The target was an FHA domain-containing protein from Ectothiorhodospiraceae: MTASPDNPGDDHEERSPTQRISAESMRALYDLNARMVFGLHGEEHWFTAGARVFVLGRSHDCDLMVSVPVASRHHARVIYRKGKFVLIDQSTNGTYVRLQGNDEICLLNGEELPLVGEGLISLGRPVAEDDTHLVSFSVPH

The starting binder was an antibody Fv: VH: QITLKESGPTLVKPTQTLTLTCTFSGFDEAQSQKLASWIRQPPGKALEWLASINNKDVQAYNPSLKSRLTVTKDTSKNQVVLTMTNMDPVDTATYYCARTVDEDEDYWGQGTLVTVSS VL: DIQMTQSPSSLSTSVGDRVTITCRASQDYIPDLAWYQQKPGKAPKLLIYDAFNLQSGVASRFSGSGSGTDFTFTISSLQPEDVATYFCQQHLYKRFTFGQGTKLEIK

The two are predicted to dock like this:
Amino acid sequence: MTASPDNPGDDHEERSPTQRISAESMRALYDLNARMVFGLHGEEHWFTAGARVFVLGRSHDCDLMVSVPVASRHHARVIYRKGKFVLIDQSTNGTYVRLQGNDEICLLNGEELPLVGEGLISLGRPVAEDDTHLVSFSVPH
Amino acid sequence: QITLKESGPTLVKPTQTLTLTCTFSGFDEAQSQKLASWIRQPPGKALEWLASINNKDVQAYNPSLKSRLTVTKDTSKNQVVLTMTNMDPVDTATYYCARTVDEDEDYWGQGTLVTVSS
Amino acid sequence: DIQMTQSPSSLSTSVGDRVTITCRASQDYIPDLAWYQQKPGKAPKLLIYDAFNLQSGVASRFSGSGSGTDFTFTISSLQPEDVATYFCQQHLYKRFTFGQGTKLEIK
């Protein structure tokens, strides 16, 4: 949670100092509590915007370990930026994404994609229906 | 057994195009991530990455040099080729090819000194 | 763009001494950091990948540590054959960024 600077154009009414929260401070608190979920092997993995980053890759130190040889050790990351969860490729072989209702996109060379709704992520290879290492995601709202 | 060797001209005149070839052998075909890279080093100075190409022919280029660089691959000859246009004396450097396999195996050629001079 | 800043630029010390070289990244998100050794007239040699992992065949006196933006390379007991220039290197997708190097000499 960030303690935003006081809003100089704050409300017209004086409240006790302990009860006043600026609109900017409320937005910062809301943003820190935003969350999304990833699914792999029947398990849910939550990412809350208050955490700085969520890392997907084949390394055991990732937030979501995806054990496929074509994946990079730290293949992709998700951050929360300006009200959106953003997937950022950082791999050698690309990050493949299929948003529900859309054609597949391959993110290369640090390309970014805002994550909305639901979809699938494949590390280093195209999305395939029979892939047991396919990552699902869901962004509420 | 595993070899990388750079070949091409050692002397280039200003404004000419440099073409360097990296020939490699001895790599295991079962390896899942393969990246070939070109890196240069001016005499007495730091290493500077130029370009890379992976086993799916996806390239990446140093943004400050991108307009002058092309990297291509000829899989049938086990070659990776770098082209650099509009050479200038400041481009005098040792040029290395390197290959990274599965992020933890790293192989470099011996390098070739390219001098750019009238 | 990620910039890698090494310190010190040169270092002169005695056989058996502990050597420490630091590398600072301009961004706090460096997924893979490597350390290279380069002897005069030779290509760089990978010593440490992913900040901590010793490459096969590399002596155990070499080690790496750090996270975020601050990384350290250590030689626990300097040997005569360790005279070289040392570089940190960040690898992000297919791009490489090198530190400016640290020249290590023996007094």

The site consisted mostly of target loops, with a basic patch at R58 and R73, a polar stretch from Q90 to N93, and a further contact region around N109. Numbering is sequential along each chain, and residues without a chain label belong to the target. Nothing was measured: all structures and effects on binding were predicted by a model.

The first design combined heavy-chain Q59N+A60H with light-chain D32S+K94Q. Both heavy-chain positions had bordered N109, while light-chain D32 formed a salt bridge with R73 and light-chain K94 hydrogen-bonded to T92 and N109. The combination was predicted to be strongly affinity-reducing. No reliable complex emerged, and the loss could not be assigned to one mutation.

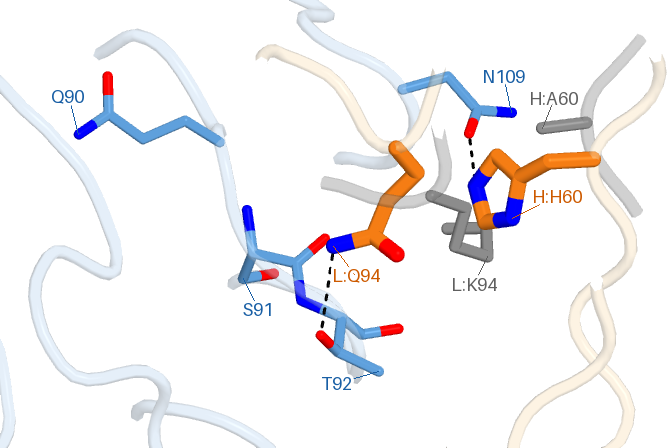
Light-chain K94Q and heavy-chain A60H are shown near T92 and N109, with old side chains gray, new ones orange and target residues blue. In every panel, a dashed line is a polar contact in that particular model; some don't hold up in repeat predictions, and the text doesn't count them.

Heavy-chain N54P replaced a CDR-H2 asparagine that hydrogen-bonded to the T92 backbone. It greatly impaired predicted binding and left the antibody's placement uncertain. Proline cannot donate a hydrogen bond and restricts the backbone, either of which may have mattered.

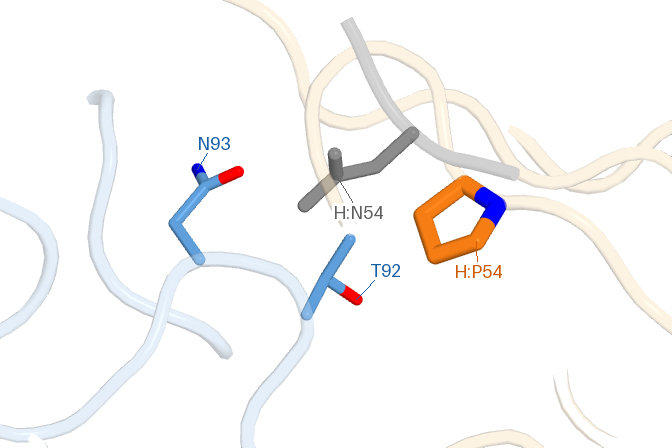
Heavy-chain N54P is shown beside T92 and N93.

Heavy-chain E103G removed a CDR-H3 side chain that formed a salt bridge with R58 and lay against S72 and R73. The modelled complex was likely far looser than the starting one, with no dependable geometry. Glycine presumably left the basic patch without an important charge partner.

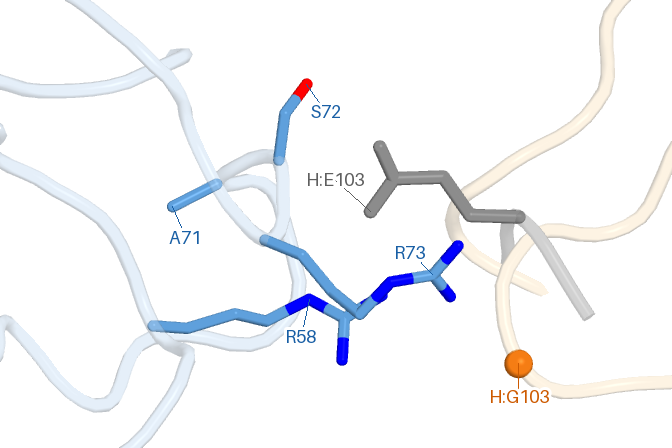
Heavy-chain E103G is overlaid on the earlier pose, near R58, S72 and R73.

Heavy-chain D102N was paired with light-chain Y29S. The aspartate's backbone had bonded to R58, and the tyrosine had rested on V55 and R77. According to the model, the pair probably impaired recognition. New contacts could not be established, but the loss of negative charge or of aromatic surface was a plausible cause.

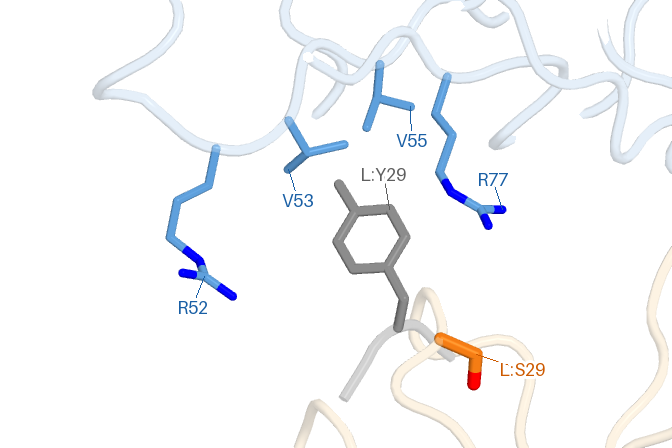
Light-chain Y29S is shown with V55 and R77.

Heavy-chain Q33D+N55T altered a CDR-H1 glutamine that touched V70 and hydrogen-bonded to A71 and S72, along with an asparagine that grazed N93. The prediction was a large loss in affinity, without a trustworthy pose. The shorter aspartate, lacking an amide donor, may have been unable to maintain the glutamine's bonds, although it was not tested alone.

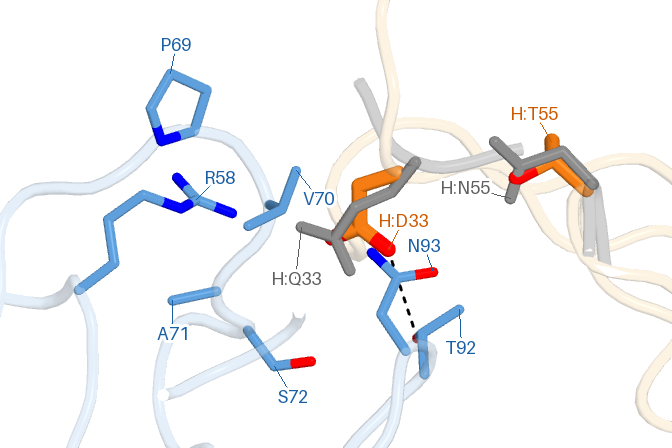
Heavy-chain Q33D+N55T is shown with V70, A71, S72 and N93.

Light-chain Y93M replaced a CDR-L3 ring lying across Q90, N109 and G110. The change was computed to reduce affinity. Methionine kept both the packing and the backbone hydrogen bond with Q90 but lost N109 and G110, suggesting that a broad ring was better able to span the two segments.

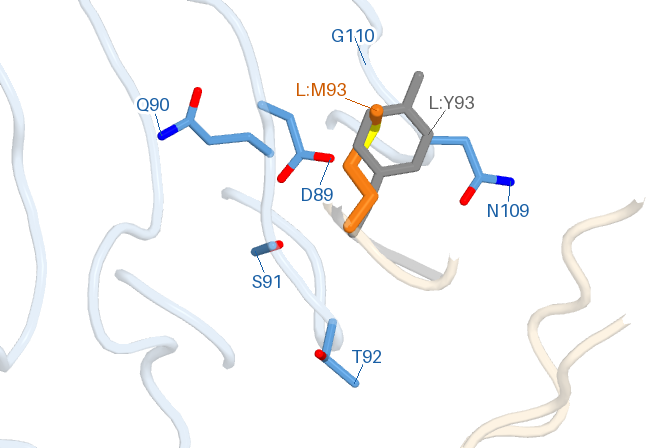
Light-chain Y93M is shown among Q90, N109 and G110.

Heavy-chain E103S with light-chain Y29D changed the partner of R58 and the ring covering V55 and R77. Modelled binding was severely impaired, and no convincing arrangement was found. An acid added in CDR-L1 apparently could not make up for what the two original side chains supplied.

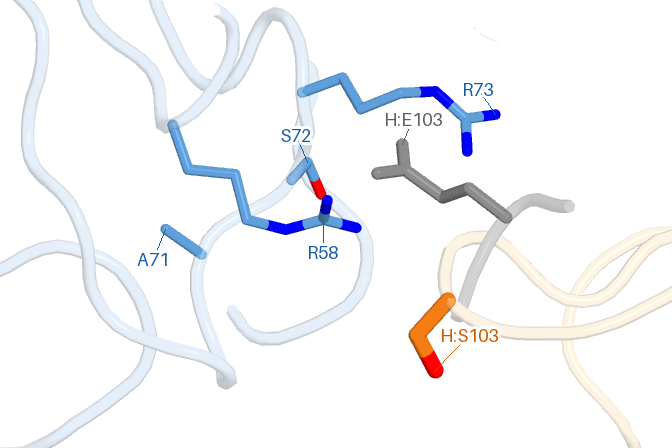
Heavy-chain E103S is shown near R58, S72 and R73.

Heavy-chain E103Y put an aromatic ring in place of the same salt-bridging glutamate. The complex was expected to be much looser, and its structure was uncertain. Since a large neutral residue fared poorly, as glycine had, the missing charge seemed the likeliest explanation.

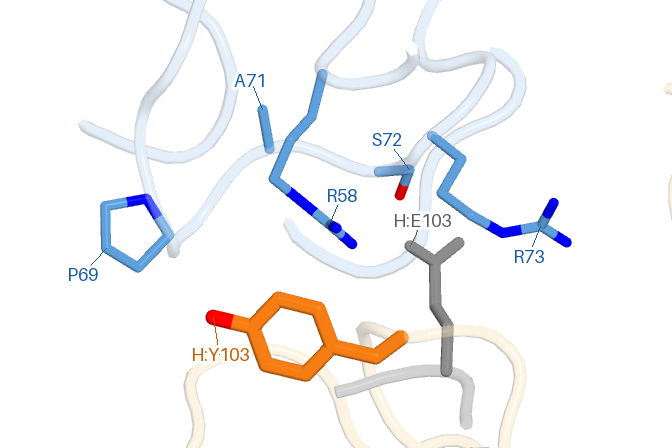
Heavy-chain E103Y is shown with R58, P69 and R73.

Heavy-chain D102P accompanied light-chain D28G+Y29K+D32E. In that order, the original residues had bonded to R58, brushed R52, covered V55 and R77, and paired with R73. In the model, recognition probably suffered greatly. With no credible pose, a constrained CDR-H3 and a lysine facing basic residues both remained possible causes.

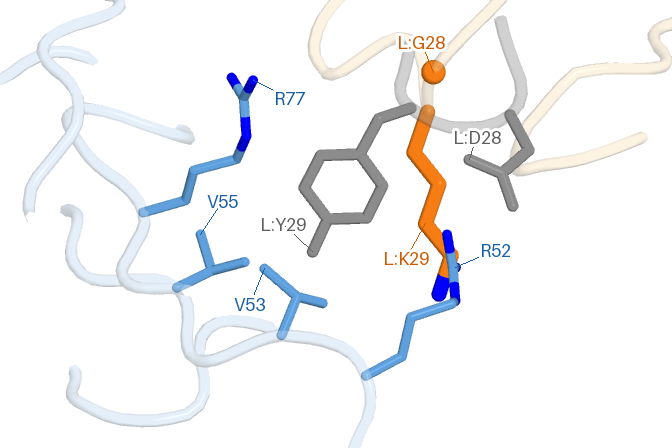
Light-chain D28G+Y29K is overlaid on the earlier pose, near R52, V55 and R77.

Heavy-chain A60V, again made on the starting antibody, enlarged a CDR-H2 residue in marginal contact with N109. It gave a predicted gain in affinity and became the best design so far. Valine still only skimmed N109, so local contacts did not explain the gain. Elsewhere, heavy-chain S32 acquired a hydrogen bond to N93 and heavy-chain Q33 to P69 and T92, while heavy-chain Q59 and light-chain K94 lost theirs to N109.

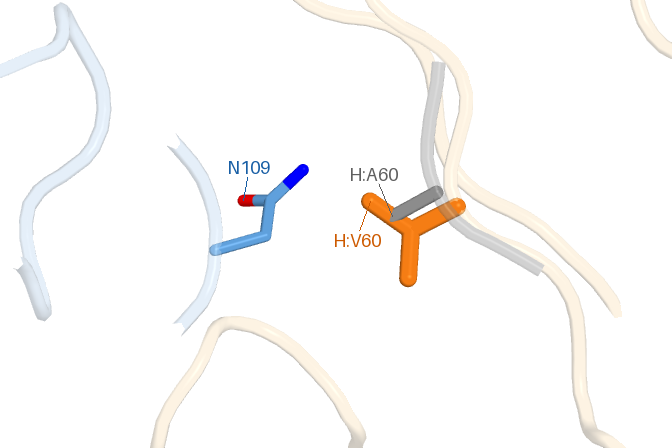
Heavy-chain A60V is shown beside N109.

On this background, heavy-chain N55T+K56Y replaced the asparagine near N93 and a lysine that bonded to Y96 and the backbones of N93 and G124. The pair was predicted to enhance affinity and was carried forward. Threonine hydrogen-bonded to N93, while tyrosine lay against it and retained a bond to G124; light-chain R95 also reached the N109 backbone. A closer fit around N93 may have been responsible, though neither mutation was isolated.

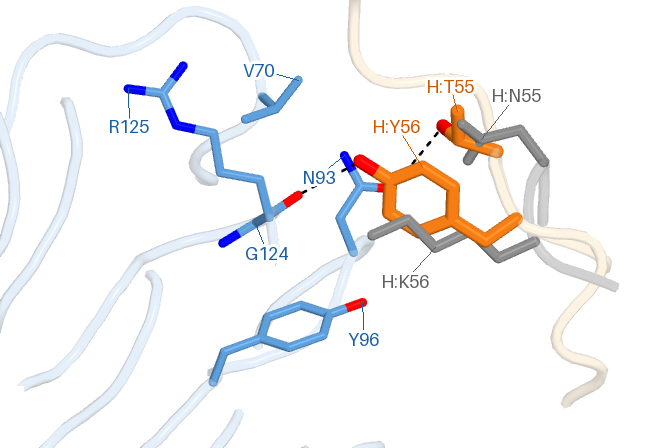
Heavy-chain N55T+K56Y is shown with N93, Y96 and G124.

Heavy-chain S32V+E103Y changed a serine then lightly touching V70 and N93, together with the glutamate paired with R58. Computed binding fell far below that of the best design so far. Valine made no stable contact, tyrosine touched only R73, and heavy-chain Q33 lost its bonds to A71, S72 and T92. A new salt bridge from heavy-chain D102 to R73 apparently did not compensate.

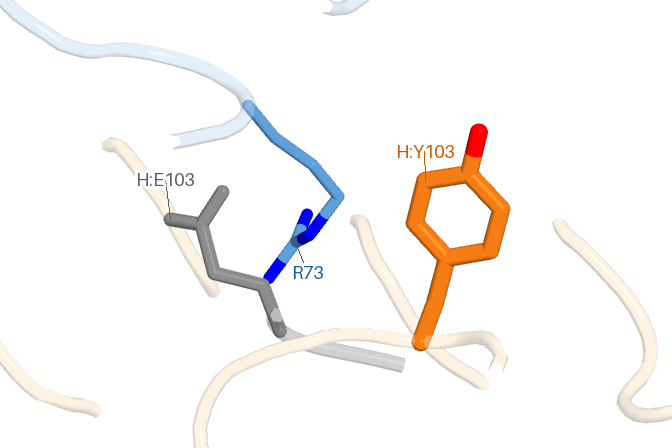
Heavy-chain E103Y is shown beside R73, with the earlier binder overlaid on the new pose.

Heavy-chain K34I was combined with light-chain Y29L+I30Y+D32N. The lysine had grazed T92, while in the light chain the tyrosine contacted R77 and Q90, the isoleucine had no lasting contact, and the aspartate engaged R73 and H74. The modelled complex was likely tighter, making this the best design so far. None of the new side chains did more than brush the target, but heavy-chain E103 now formed salt bridges with both R58 and R73, and light-chain K94 bonded to the Q90 backbone. The benefit may therefore have been indirect, and could not be traced to one mutation.

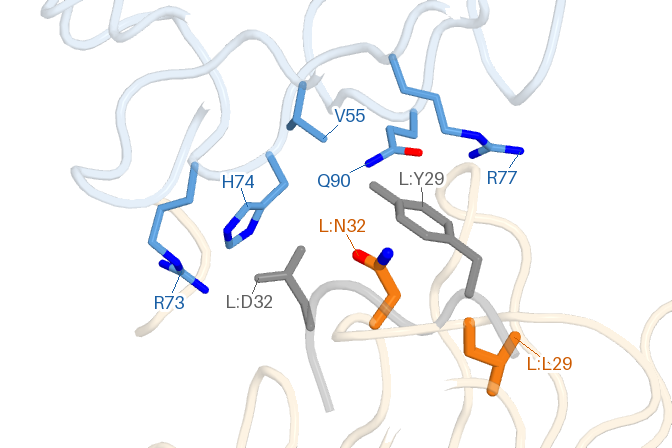
Light-chain Y29L+D32N is shown with R73, H74, R77 and Q90.

Heavy-chain V60A with light-chain K94M altered a valine that now packed against N109 and a lysine that contacted Q90, S91 and T92. Predicted affinity dropped sharply. Alanine scarcely reached N109, methionine retained only T92, and light-chain Y93 lost contact with R77. Both reduced packing and the loss of lysine's hydrogen-bond donor may have contributed.

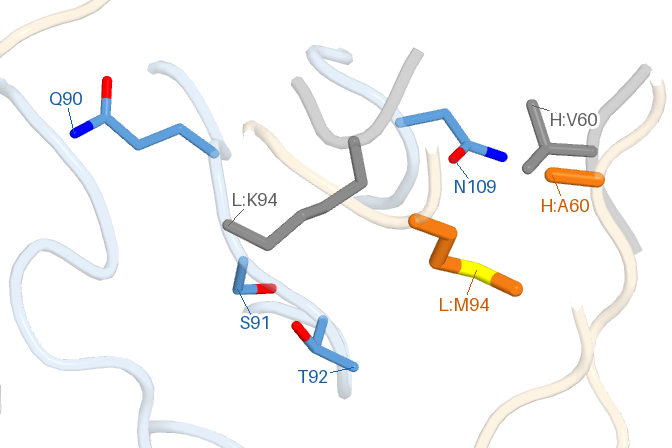
Light-chain K94M and heavy-chain V60A are shown with Q90, S91, T92 and N109.

Heavy-chain E29P+T55N+E103G came with light-chain K94R. The first position had no persistent contact, while the others engaged N93, the two arginines, and Q90 to T92, respectively. The set was predicted to be strongly affinity-reducing and yielded no reliable structure. This agreed with the earlier losses at heavy-chain E103, although the other mutations may have added to the effect.

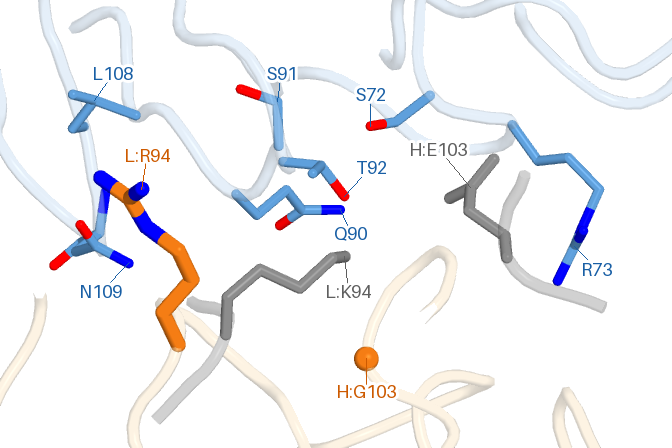
Light-chain K94R and heavy-chain E103G are overlaid on the earlier pose, near R73, Q90 and T92.

Heavy-chain D102N was joined by light-chain N32D+Y93Q+K94G. The first two positions had made only glancing contacts, whereas the tyrosine spanned R77, I88, Q90, N109 and G110, and the lysine lay along Q90 to T92. Binding was predicted to be much weaker. The new asparagine bonded through its backbone to R58 and R73, and the aspartate bonded to H74, but glutamine kept only N109 and G110 and glycine merely grazed N109. The diminished CDR-L3 surface probably outweighed the added bonds.

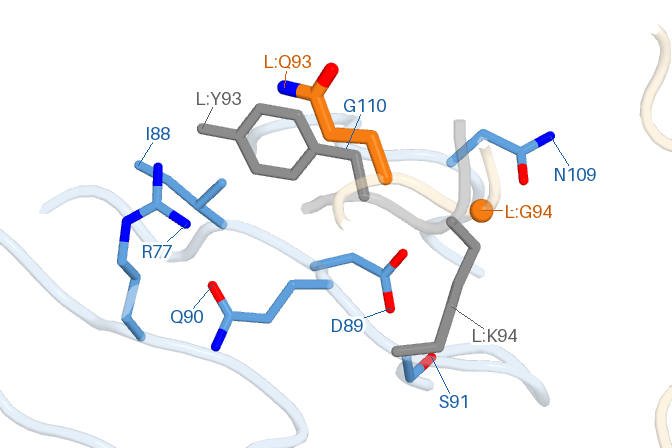
Light-chain Y93Q+K94G is shown with R77, I88, Q90, N109 and G110.

The best design overall carried heavy-chain K34I+N55T+K56Y+A60V and light-chain Y29L+I30Y+D32N. It had a confidently modelled interface and was predicted to bind far better than the starting antibody. Its sequence was: VH: QITLKESGPTLVKPTQTLTLTCTFSGFDEAQSQILASWIRQPPGKALEWLASINTYDVQVYNPSLKSRLTVTKDTSKNQVVLTMTNMDPVDTATYYCARTVDEDEDYWGQGTLVTVSS VL: DIQMTQSPSSLSTSVGDRVTITCRASQDLYPNLAWYQQKPGKAPKLLIYDAFNLQSGVASRFSGSGSGTDFTFTISSLQPEDVATYFCQQHLYKRFTFGQGTKLEIK

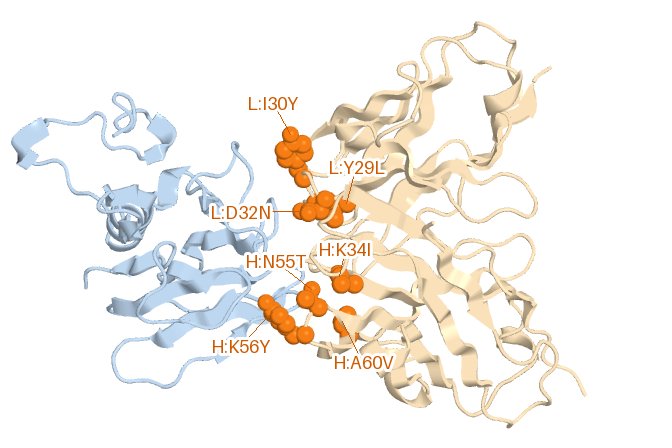
The final complex is shown with the target pale blue, the binder pale orange and the mutated side chains as orange spheres.

Taken together, the predictions favored a glutamate at heavy-chain 103 facing R58 and R73, a hydrogen-bonding asparagine at heavy-chain 54 against the T92 backbone, a broad aromatic ring at light-chain 93 between Q90 and N109, and valine over alanine at heavy-chain 60. Single mutations supported each of these preferences. Evidence from combinations also favored hydrogen-bond donors at heavy-chain Q33 and light-chain K94, and threonine and tyrosine at heavy-chain 55 and 56 around N93. CDR-L1 could give up direct contacts, including its salt bridge, in at least one setting. The changes to avoid were neutral replacements of heavy-chain E103, proline at heavy-chain 54, and CDR-L3 substitutions that sacrificed the tyrosine ring or the lysine's contacts.